# Mutating a minibinder against a bacterial CdiA-CT RNase A domain

Target, from a Terrabacteria group protein containing this domain: MLEGIERPAPRPGGLPVADLGVYERHGGHTLRRHVDTKPGDELRRILREGVAAAGRFLNRATAQRCVEEAITAHSPDVRTWLAGPESGVPFVFVQDMREVIGRSLTWDNVTHGLVMPRPVTAVRVVLRKRSELPGGYTVVTAYPTQRPRRSTR

Starting binder, 84 residues: SLADRLRDFFRRRHKSDDKAAVAREFKAFLKRERAYLRRALRNGSISAAEFRRLMRLLALMERFFEMVVAEGDDGDDGDDDDFD

A model of the two together, with the target as the first chain:
Amino acid sequence: MLEGIERPAPRPGGLPVADLGVYERHGGHTLRRHVDTKPGDELRRILREGVAAAGRFLNRATAQRCVEEAITAHSPDVRTWLAGPESGVPFVFVQDMREVIGRSLTWDNVTHGLVMPRPVTAVRVVLRKRSELPGGYTVVTAYPTQRPRRSTR
Amino acid sequence: SLADRLRDFFRRRHKSDDKAAVAREFKAFLKRERAYLRRALRNGSISAAEFRRLMRLLALMERFFEMVVAEGDDGDDGDDDDFD
Repeated sequence: MLEGIERPAPRPGGLPVADLGVYERHGGHTLRRHVDTKPGDELRRILREGVAAAGRFLNRATAQRCVEEAITAHSPDVRTWLAGPESGVPFVFVQDMREVIGRSLTWDNVTHGLVMPRPVTAVRVVLRKRSELPGGYTVVTAYPTQRPRRSTR
Repeated sequence: SLADRLRDFFRRRHKSDDKAAVAREFKAFLKRERAYLRRALRNGSISAAEFRRLMRLLALMERFFEMVVAEGDDGDDGDDDDFD
């Protein structure tokens, strides 16, 4: 069975990253929640859904680049995760792109009176295993984020 | 905390089709929380500064909720982006 399936050749030194539309068609929501949104959607999501954060990329090209670069930068950890046992737990990581890539609004921001999303430089990426896709994973979501508290803010 | 109870209120109701009921429930929630805070101030459980801060949080949330309702939008879906 596997011998008859056409697969893209693995590239030396990197994991393949598809166009975000591919992941969207396989159940992801990066584009519809973090690119193809309208002004004020971040505050609406916070207040309607109680999410901890809502973010939006500058545009689709930025979203695509961020996901590609973040996955490339984390390739060893992604490969280790892909080789591990299957669980229901997504693989989550954050990459600082060192430039403004979008804006983010948090529940904490809103409870302190801030309603305007803030410019941010980091992207959070959420993967799940999907053997039928190039690389063996799908991008469930990716979004600009205010950094994790690990570095103390 | 009050902020946690506010967040929980919205998370539990985000998929409701009855937005008028959610608005009524939110008004009832605010009334109960304000009454609790007034009692806590009277019996010394919170300081006057804490009372003012928490009352302001409730007023902010009420104002923001009314802004979302007044816009007449319904950004229906989308939870689970919430990896912190």

The site has both nonpolar and positively charged surfaces. The binder's first and third helices lie against target L47, W107, V110, T111 and V115, and against the loop from G50 to A52. Its aspartate-rich tail runs past target H29, R33, H34 and R45 to the strands carrying R124 and Y143.

All structures and binding effects here are computed, and none has been tested experimentally. Each trial is compared with the working design, the best sequence up to that point. Mutations are always in the binder.

## Trial 1: F10N+V68Y

F10N+V68Y likely disfavors complex formation. In the starting binder, F10 of helix 1 rests against target L47 and W107, while V68 of helix 3 meets target R44 and R48. The variant has no reliable modeled pose. Either a polar amide on a nonpolar patch or a bulky ring in place of valine could be responsible.

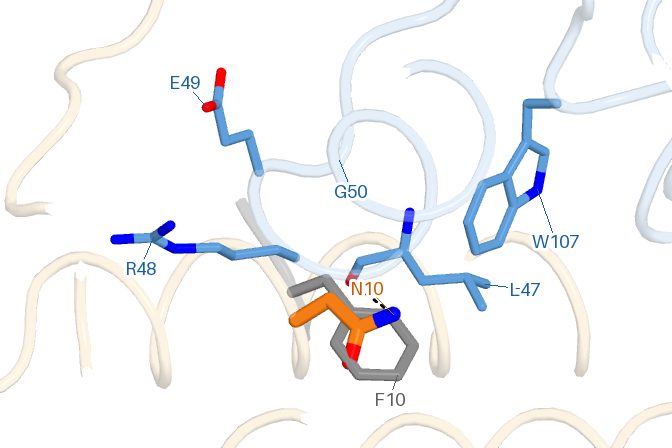
F10N near target L47, G50 and W107, with the old side chain gray, the new one orange and target residues blue. Here and below, any dashes link polar atoms that lie close in one sampled model; some don't hold up in repeat predictions, and the text doesn't count them.

## Trial 2: R7E+D81E

The target is predicted to associate less readily with R7E+D81E than with the working design. Binder R7 hydrogen-bonds to the target's G50 backbone and lies along W107. Binder D81, in the tail, pairs with target R33 and R45 and hydrogen-bonds to H29, H34 and T141. Reversing one charge and lengthening the other side chain could each disturb these contacts, but the variant cannot be placed with confidence.

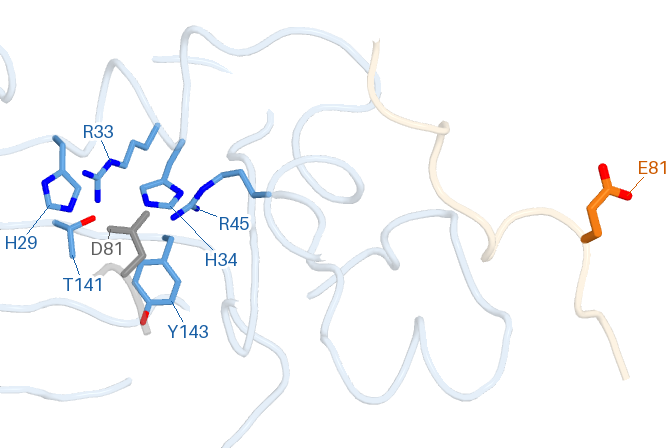
D81E laid onto the earlier design's pose, with target H29, R33, H34, R45, T141 and Y143.

## Trial 3: A3S+E71M

The complex bearing A3S+E71M is likely much tighter than that of the working design. In helix 1, A3 touches target T111, whereas S3 hydrogen-bonds to target W107. In helix 3, E71 gives up a salt bridge to target R44, and M71 lies against G40 and R44 instead. Binder V68 also gains target L43. Both the new hydrogen bond and the nonpolar packing may help, and both mutations are carried forward.

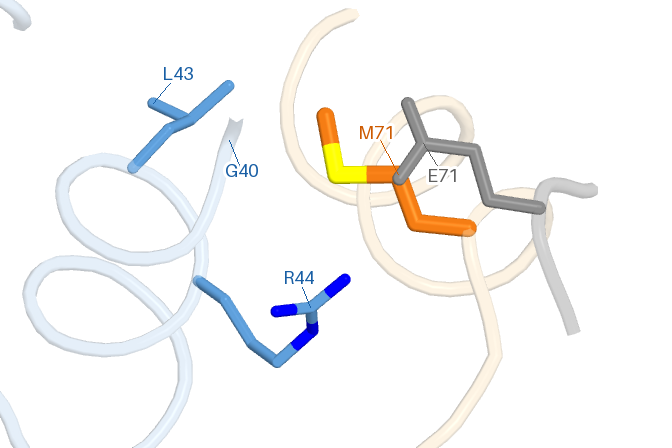
E71M beside target G40, L43 and R44.

## Trial 4: H14R+D84P

Once H14R+D84P is introduced, the binder is predicted to bind more tightly. Position 14, just past helix 1, touches target E49 before and after, and arginine may complement that acid better. At the tail's tip, D84 loses salt bridges to target R124 and R147, while P84 makes a backbone hydrogen bond to R124 and may stiffen the chain. Their separate effects are unknown, and both join the working design.

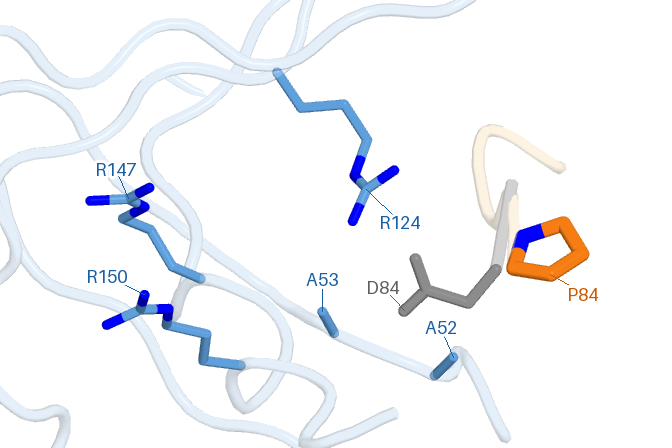
D84P with target A52, A53, R124, R147 and R150.

## Trial 5: F10Y

F10Y likely disfavors complex formation strongly. Adding just a hydroxyl to the ring that sits on target L47 and W107 leaves no dependable pose. This single mutation suggests that the spot has little tolerance for extra length or polarity.

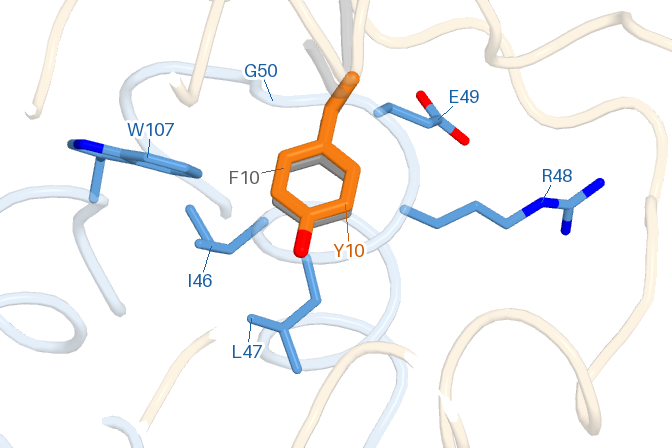
F10Y among target I46, L47, G50 and W107.

## Trial 6: F10T+G78Q

The F10T+G78Q variant is expected to associate with the target far less readily. Threonine is too short to cover target L47 and W107 as F10 does, while G78, in the tail, only grazes target R33 and E49. Again no pose is reliable. The previous trial makes position 10 the likelier cause, though G78Q may contribute.

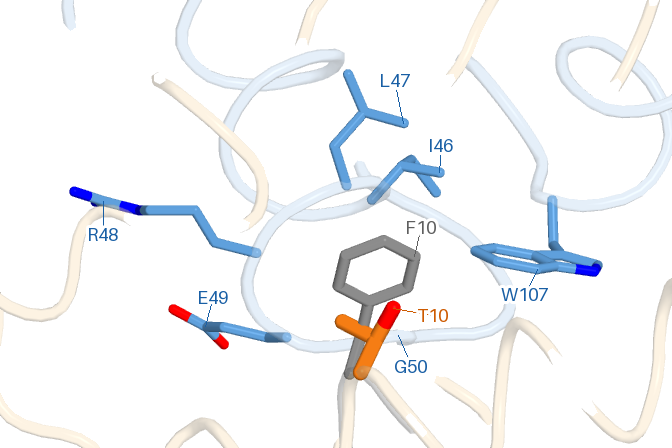
F10T with target I46 through G50 and W107.

## Trial 7: R14T+M71R

With R14T+M71R, the complex is likely much looser. Binder position 14 trades its contact with target E49 for a hydrogen bond to the R48 backbone, and binder R11 loses its bond to the E49 backbone. M71 lightly touches target G40, L43 and R44, whereas R71 brings a positive charge close to target R48. Repulsion is plausible, but the changes at 14 and 71 cannot be separated.

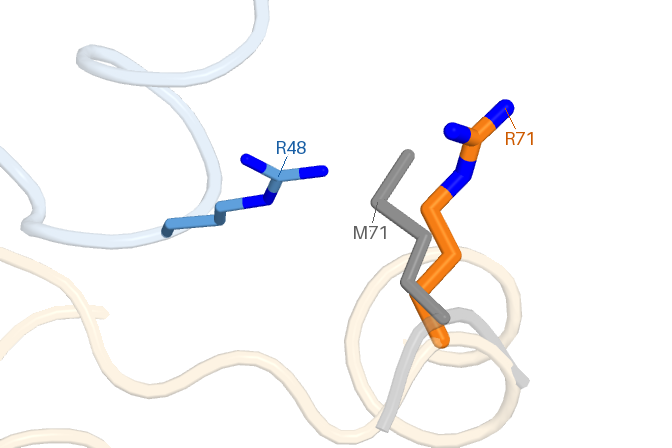
M71R near target R48, with the old binder laid onto the new pose.

## Trial 8: M71E

Once M71E is introduced, predicted binding becomes much weaker. This reversal restores the salt bridge to target R44, while binder G72 loses a backbone hydrogen bond to that arginine. Methionine is therefore favored here despite its light contacts, and probably explains at least part of the gain in trial 3. An exposed salt bridge may not repay the cost of stripping water from its charges.

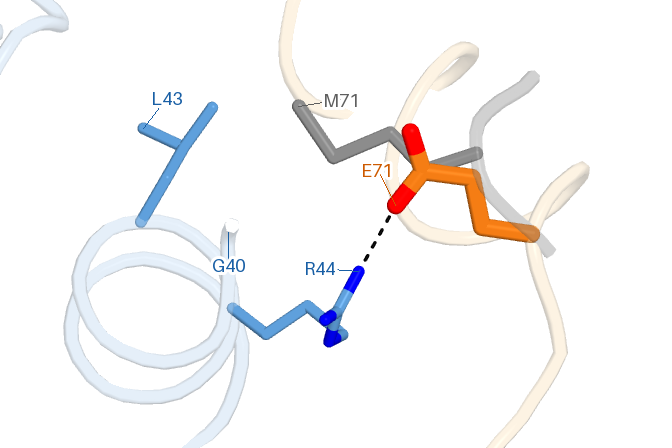
M71E alongside target G40, L43 and R44.

## Trial 9: F10L+D79N

F10L+D79N likely works against complex formation. L10 still reaches target L47 and W107 and adds G50, but the binder shifts, and its L60 moves from target T111 and G113 to V115. Tail position 79 only brushes target R32 and R33, with or without its charge. Leucine may preserve the nonpolar character without matching the flat ring's shape, although D79N could share the blame.

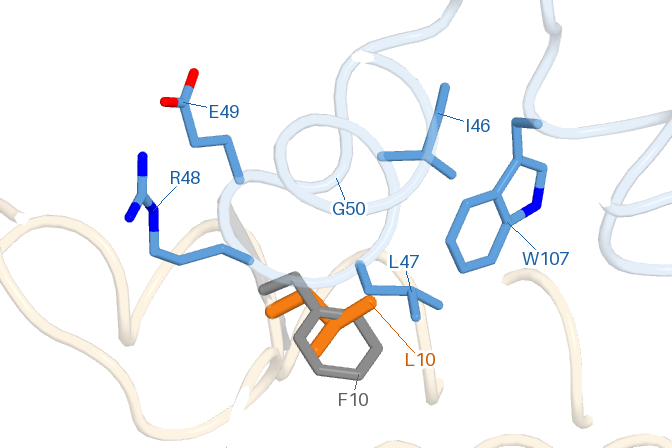
F10L near target L47, G50 and W107.

## Trial 10: E66D

The target is predicted to associate more readily with the E66D variant. Neither acid at this helix 3 position makes a lasting target contact. In the tail, binder D81 gains packing against target H34, while F83 loses target V126 and P84 loses its bond to target R124. These contacts do not explain the improvement. E66D is carried forward.

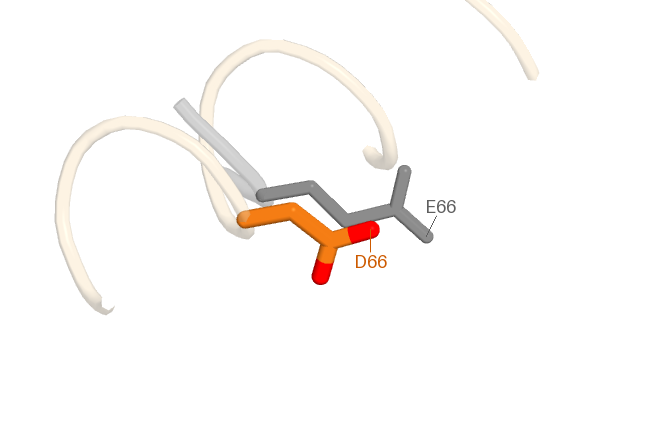
E66D, with no target residue close enough to be drawn.

## Trial 11: G78A+D79S

The complex bearing G78A+D79S is likely about as tight as that of the working design. A78 loses glycine's faint contacts with target R33 and E49, and S79 touches R33 less than aspartate does. Binder D81 lets go of target H34, while binder F83 and P84 form backbone hydrogen bonds to target H29. The tail seems to exchange one arrangement for another, and the mutations are not kept.

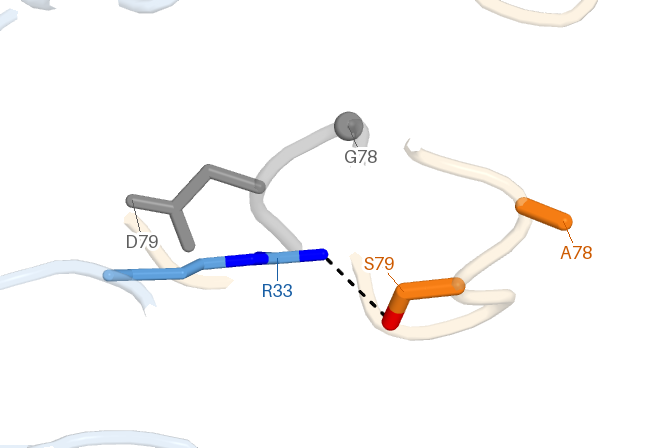
G78A+D79S near target R33, with the old binder laid onto the new pose.

## Trial 12: D76G+D79S

With D76G+D79S in place, predicted binding is neither tighter nor weaker. Tail position 76 has no persistent partner either way, and S79 again only skims target R33. Binder D81 loses target H34 and R45. The tail apparently has negative charge to spare, and the working design stands.

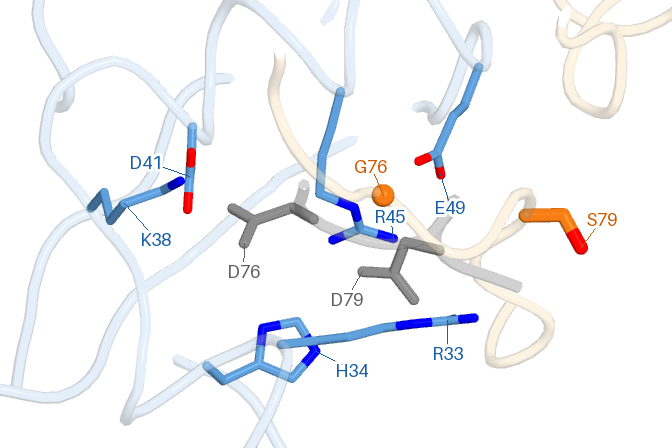
D76G+D79S with target R33, H34, K38, D41, R45 and E49.

## Trial 13: R13H+D74G

R13H+D74G likely disfavors complex formation by a wide margin. Position 13, at the end of helix 1, scarcely touches target R48 with either side chain. G74, early in the tail, loses a salt bridge to target R44 but also removes a negative charge near target D41. Binder K19 stops packing against R48. This pair alone cannot show which mutation matters.

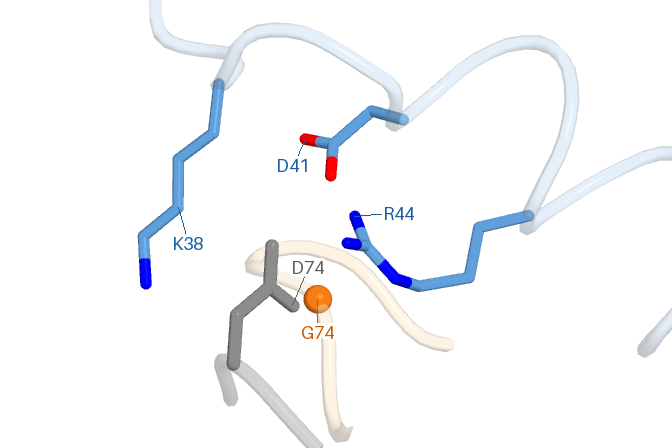
D74G beside target K38, D41 and R44.

## Trial 14: F10L+R13K

The F10L+R13K variant is predicted to associate far less readily. L10 touches target G50 and W107 but misses L47, and K13 loses arginine's slight contact with target R48. The binder shifts, pulling its M61 off W107. Both leucine variants thus move the pose, suggesting that F10 helps seat the helices. R13K may add to the loss.

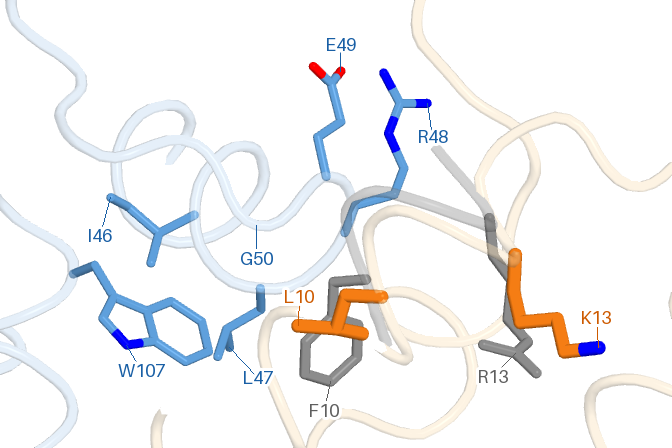
F10L+R13K with target I46 through G50 and W107.

## Trial 15: D74G

The complex with D74G alone is likely no different in strength. The salt bridge to target R44 disappears, perhaps offset by relief from target D41 and a new pairing of binder D76 with target R32. The large loss in trial 13 therefore points to R13H, alone or in combination, although the sparse contacts of R13 do not say why. D74G is not kept.

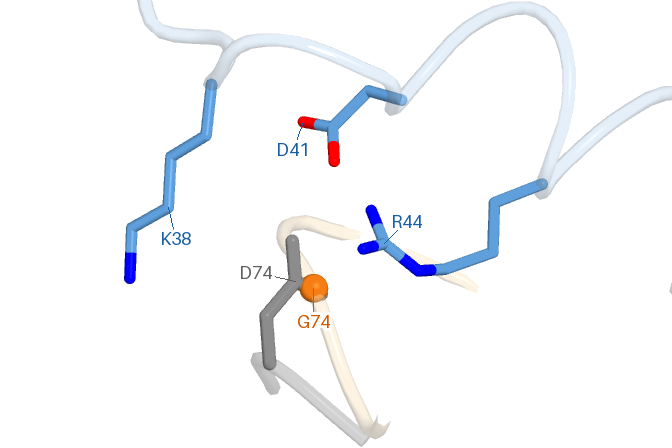
D74G near target K38, D41 and R44.

## Trial 16: M71Q+D79E

Once M71Q+D79E is introduced, the binder is expected to bind more weakly. Q71 hydrogen-bonds to target R44, and E79 trades packing on target R33 for a salt bridge to R32. Binder D74 loses its packing on R44, and binder D81 leaves target H34. The result fits a preference for a nonpolar residue at 71, though D79E is not tested alone.

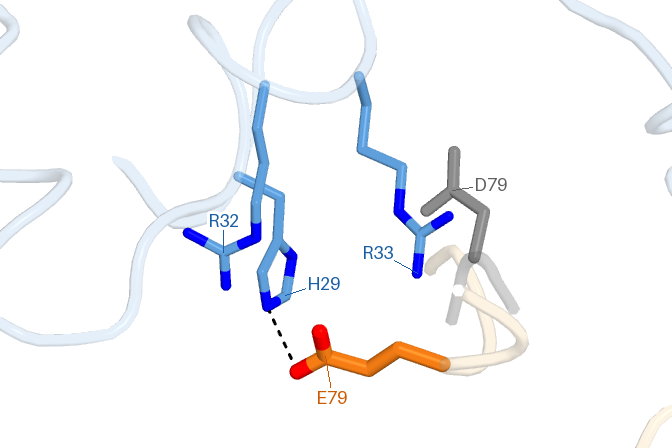
D79E near target H29, R32 and R33, with the old binder laid onto the new pose.

## Trial 17: V69E

V69E likely leaves complex formation about unchanged. V69, in helix 3, has no regular target partner, while E69 forms a salt bridge to target R48. Meanwhile binder D81 loses target H34 and R45, and the tail's tip gains target H29. The added charge pair brings no net predicted benefit and is not adopted.

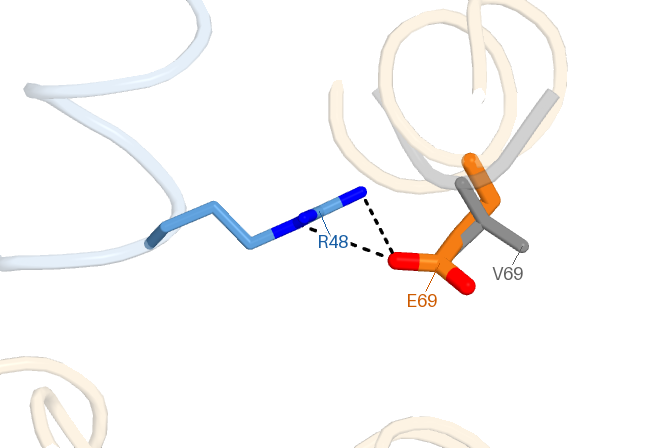
V69E beside target R48.

## Trial 18: R7Y+D80E

The target is expected to associate far less readily with R7Y+D80E. Y7 keeps the hydrogen bond to the target's G50 backbone and the contacts with A52 and W107, but no longer packs against G50; nor does binder R11. In the tail, E80 loses aspartate's salt bridge to target R33. A rigid ring may follow the loop less well than arginine, but either mutation could cause the loss.

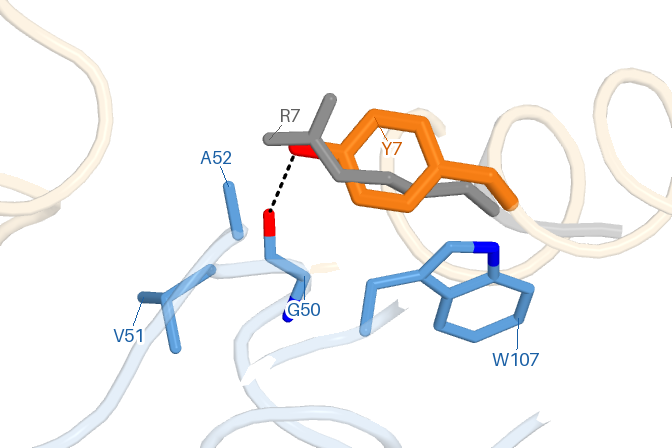
R7Y with target G50, V51, A52 and W107.

## Trial 19: K19R

The complex bearing K19R is likely as tight as that of the working design. Both side chains at this helix 2 position lie against target R48 and place a like charge near it, so the local chemistry hardly changes. The tail again trades target H34 and R45 for other contacts, including H29. K19R is not kept.

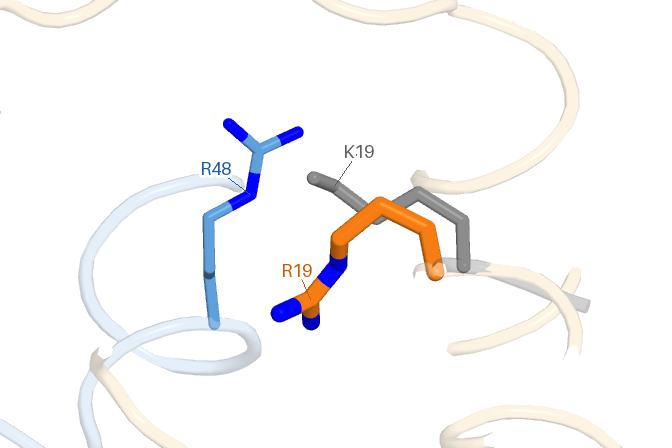
K19R next to target R48.

## The final design

The best design comes from trial 10 and carries A3S+H14R+E66D+E71M+D84P. It is predicted to bind far better than the starting binder, with a confidently modeled interface.

Final sequence: SLSDRLRDFFRRRRKSDDKAAVAREFKAFLKRERAYLRRALRNGSISAAEFRRLMRLLALMERFFDMVVAMGDDGDDGDDDDFP

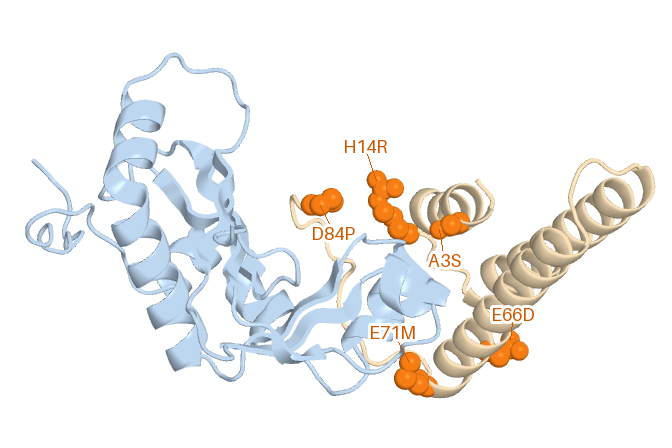
The final complex, with the target pale blue, the binder pale orange and side chains that differ from the start as orange spheres.

## What this target wants from a binder

The predictions favor a nonpolar face over target L43, L47, W107, V110, T111 and V115, supplied by binder L6, F10, L57, L60, M61, F64 and V68. Position 10 prefers phenylalanine: every variant with a smaller or more polar residue fares worse, although only tyrosine is tested alone. At 71, beside target R44, methionine is favored over glutamate, and variants with arginine or glutamine also lose ground.

Around this face, the best model uses binder S3 to hydrogen-bond to target W107, and binder R7, R11 and R14 to follow the target from E49 to A52. These and binder R13 are worth keeping, on evidence mostly from paired mutations. D66 is favored for reasons the contacts leave unclear.

An acidic tail complements target R32, R33, R44, R45 and R48, but its contacts shift easily, and binder positions 74, 76 and 79 can lose their charge at little predicted cost. Variants with glutamate at 80 or 81 fare worse, though each also changes R7. Overall, the predictions favor preserving the nonpolar fit and avoiding any trade of it for another salt bridge or hydrogen bond.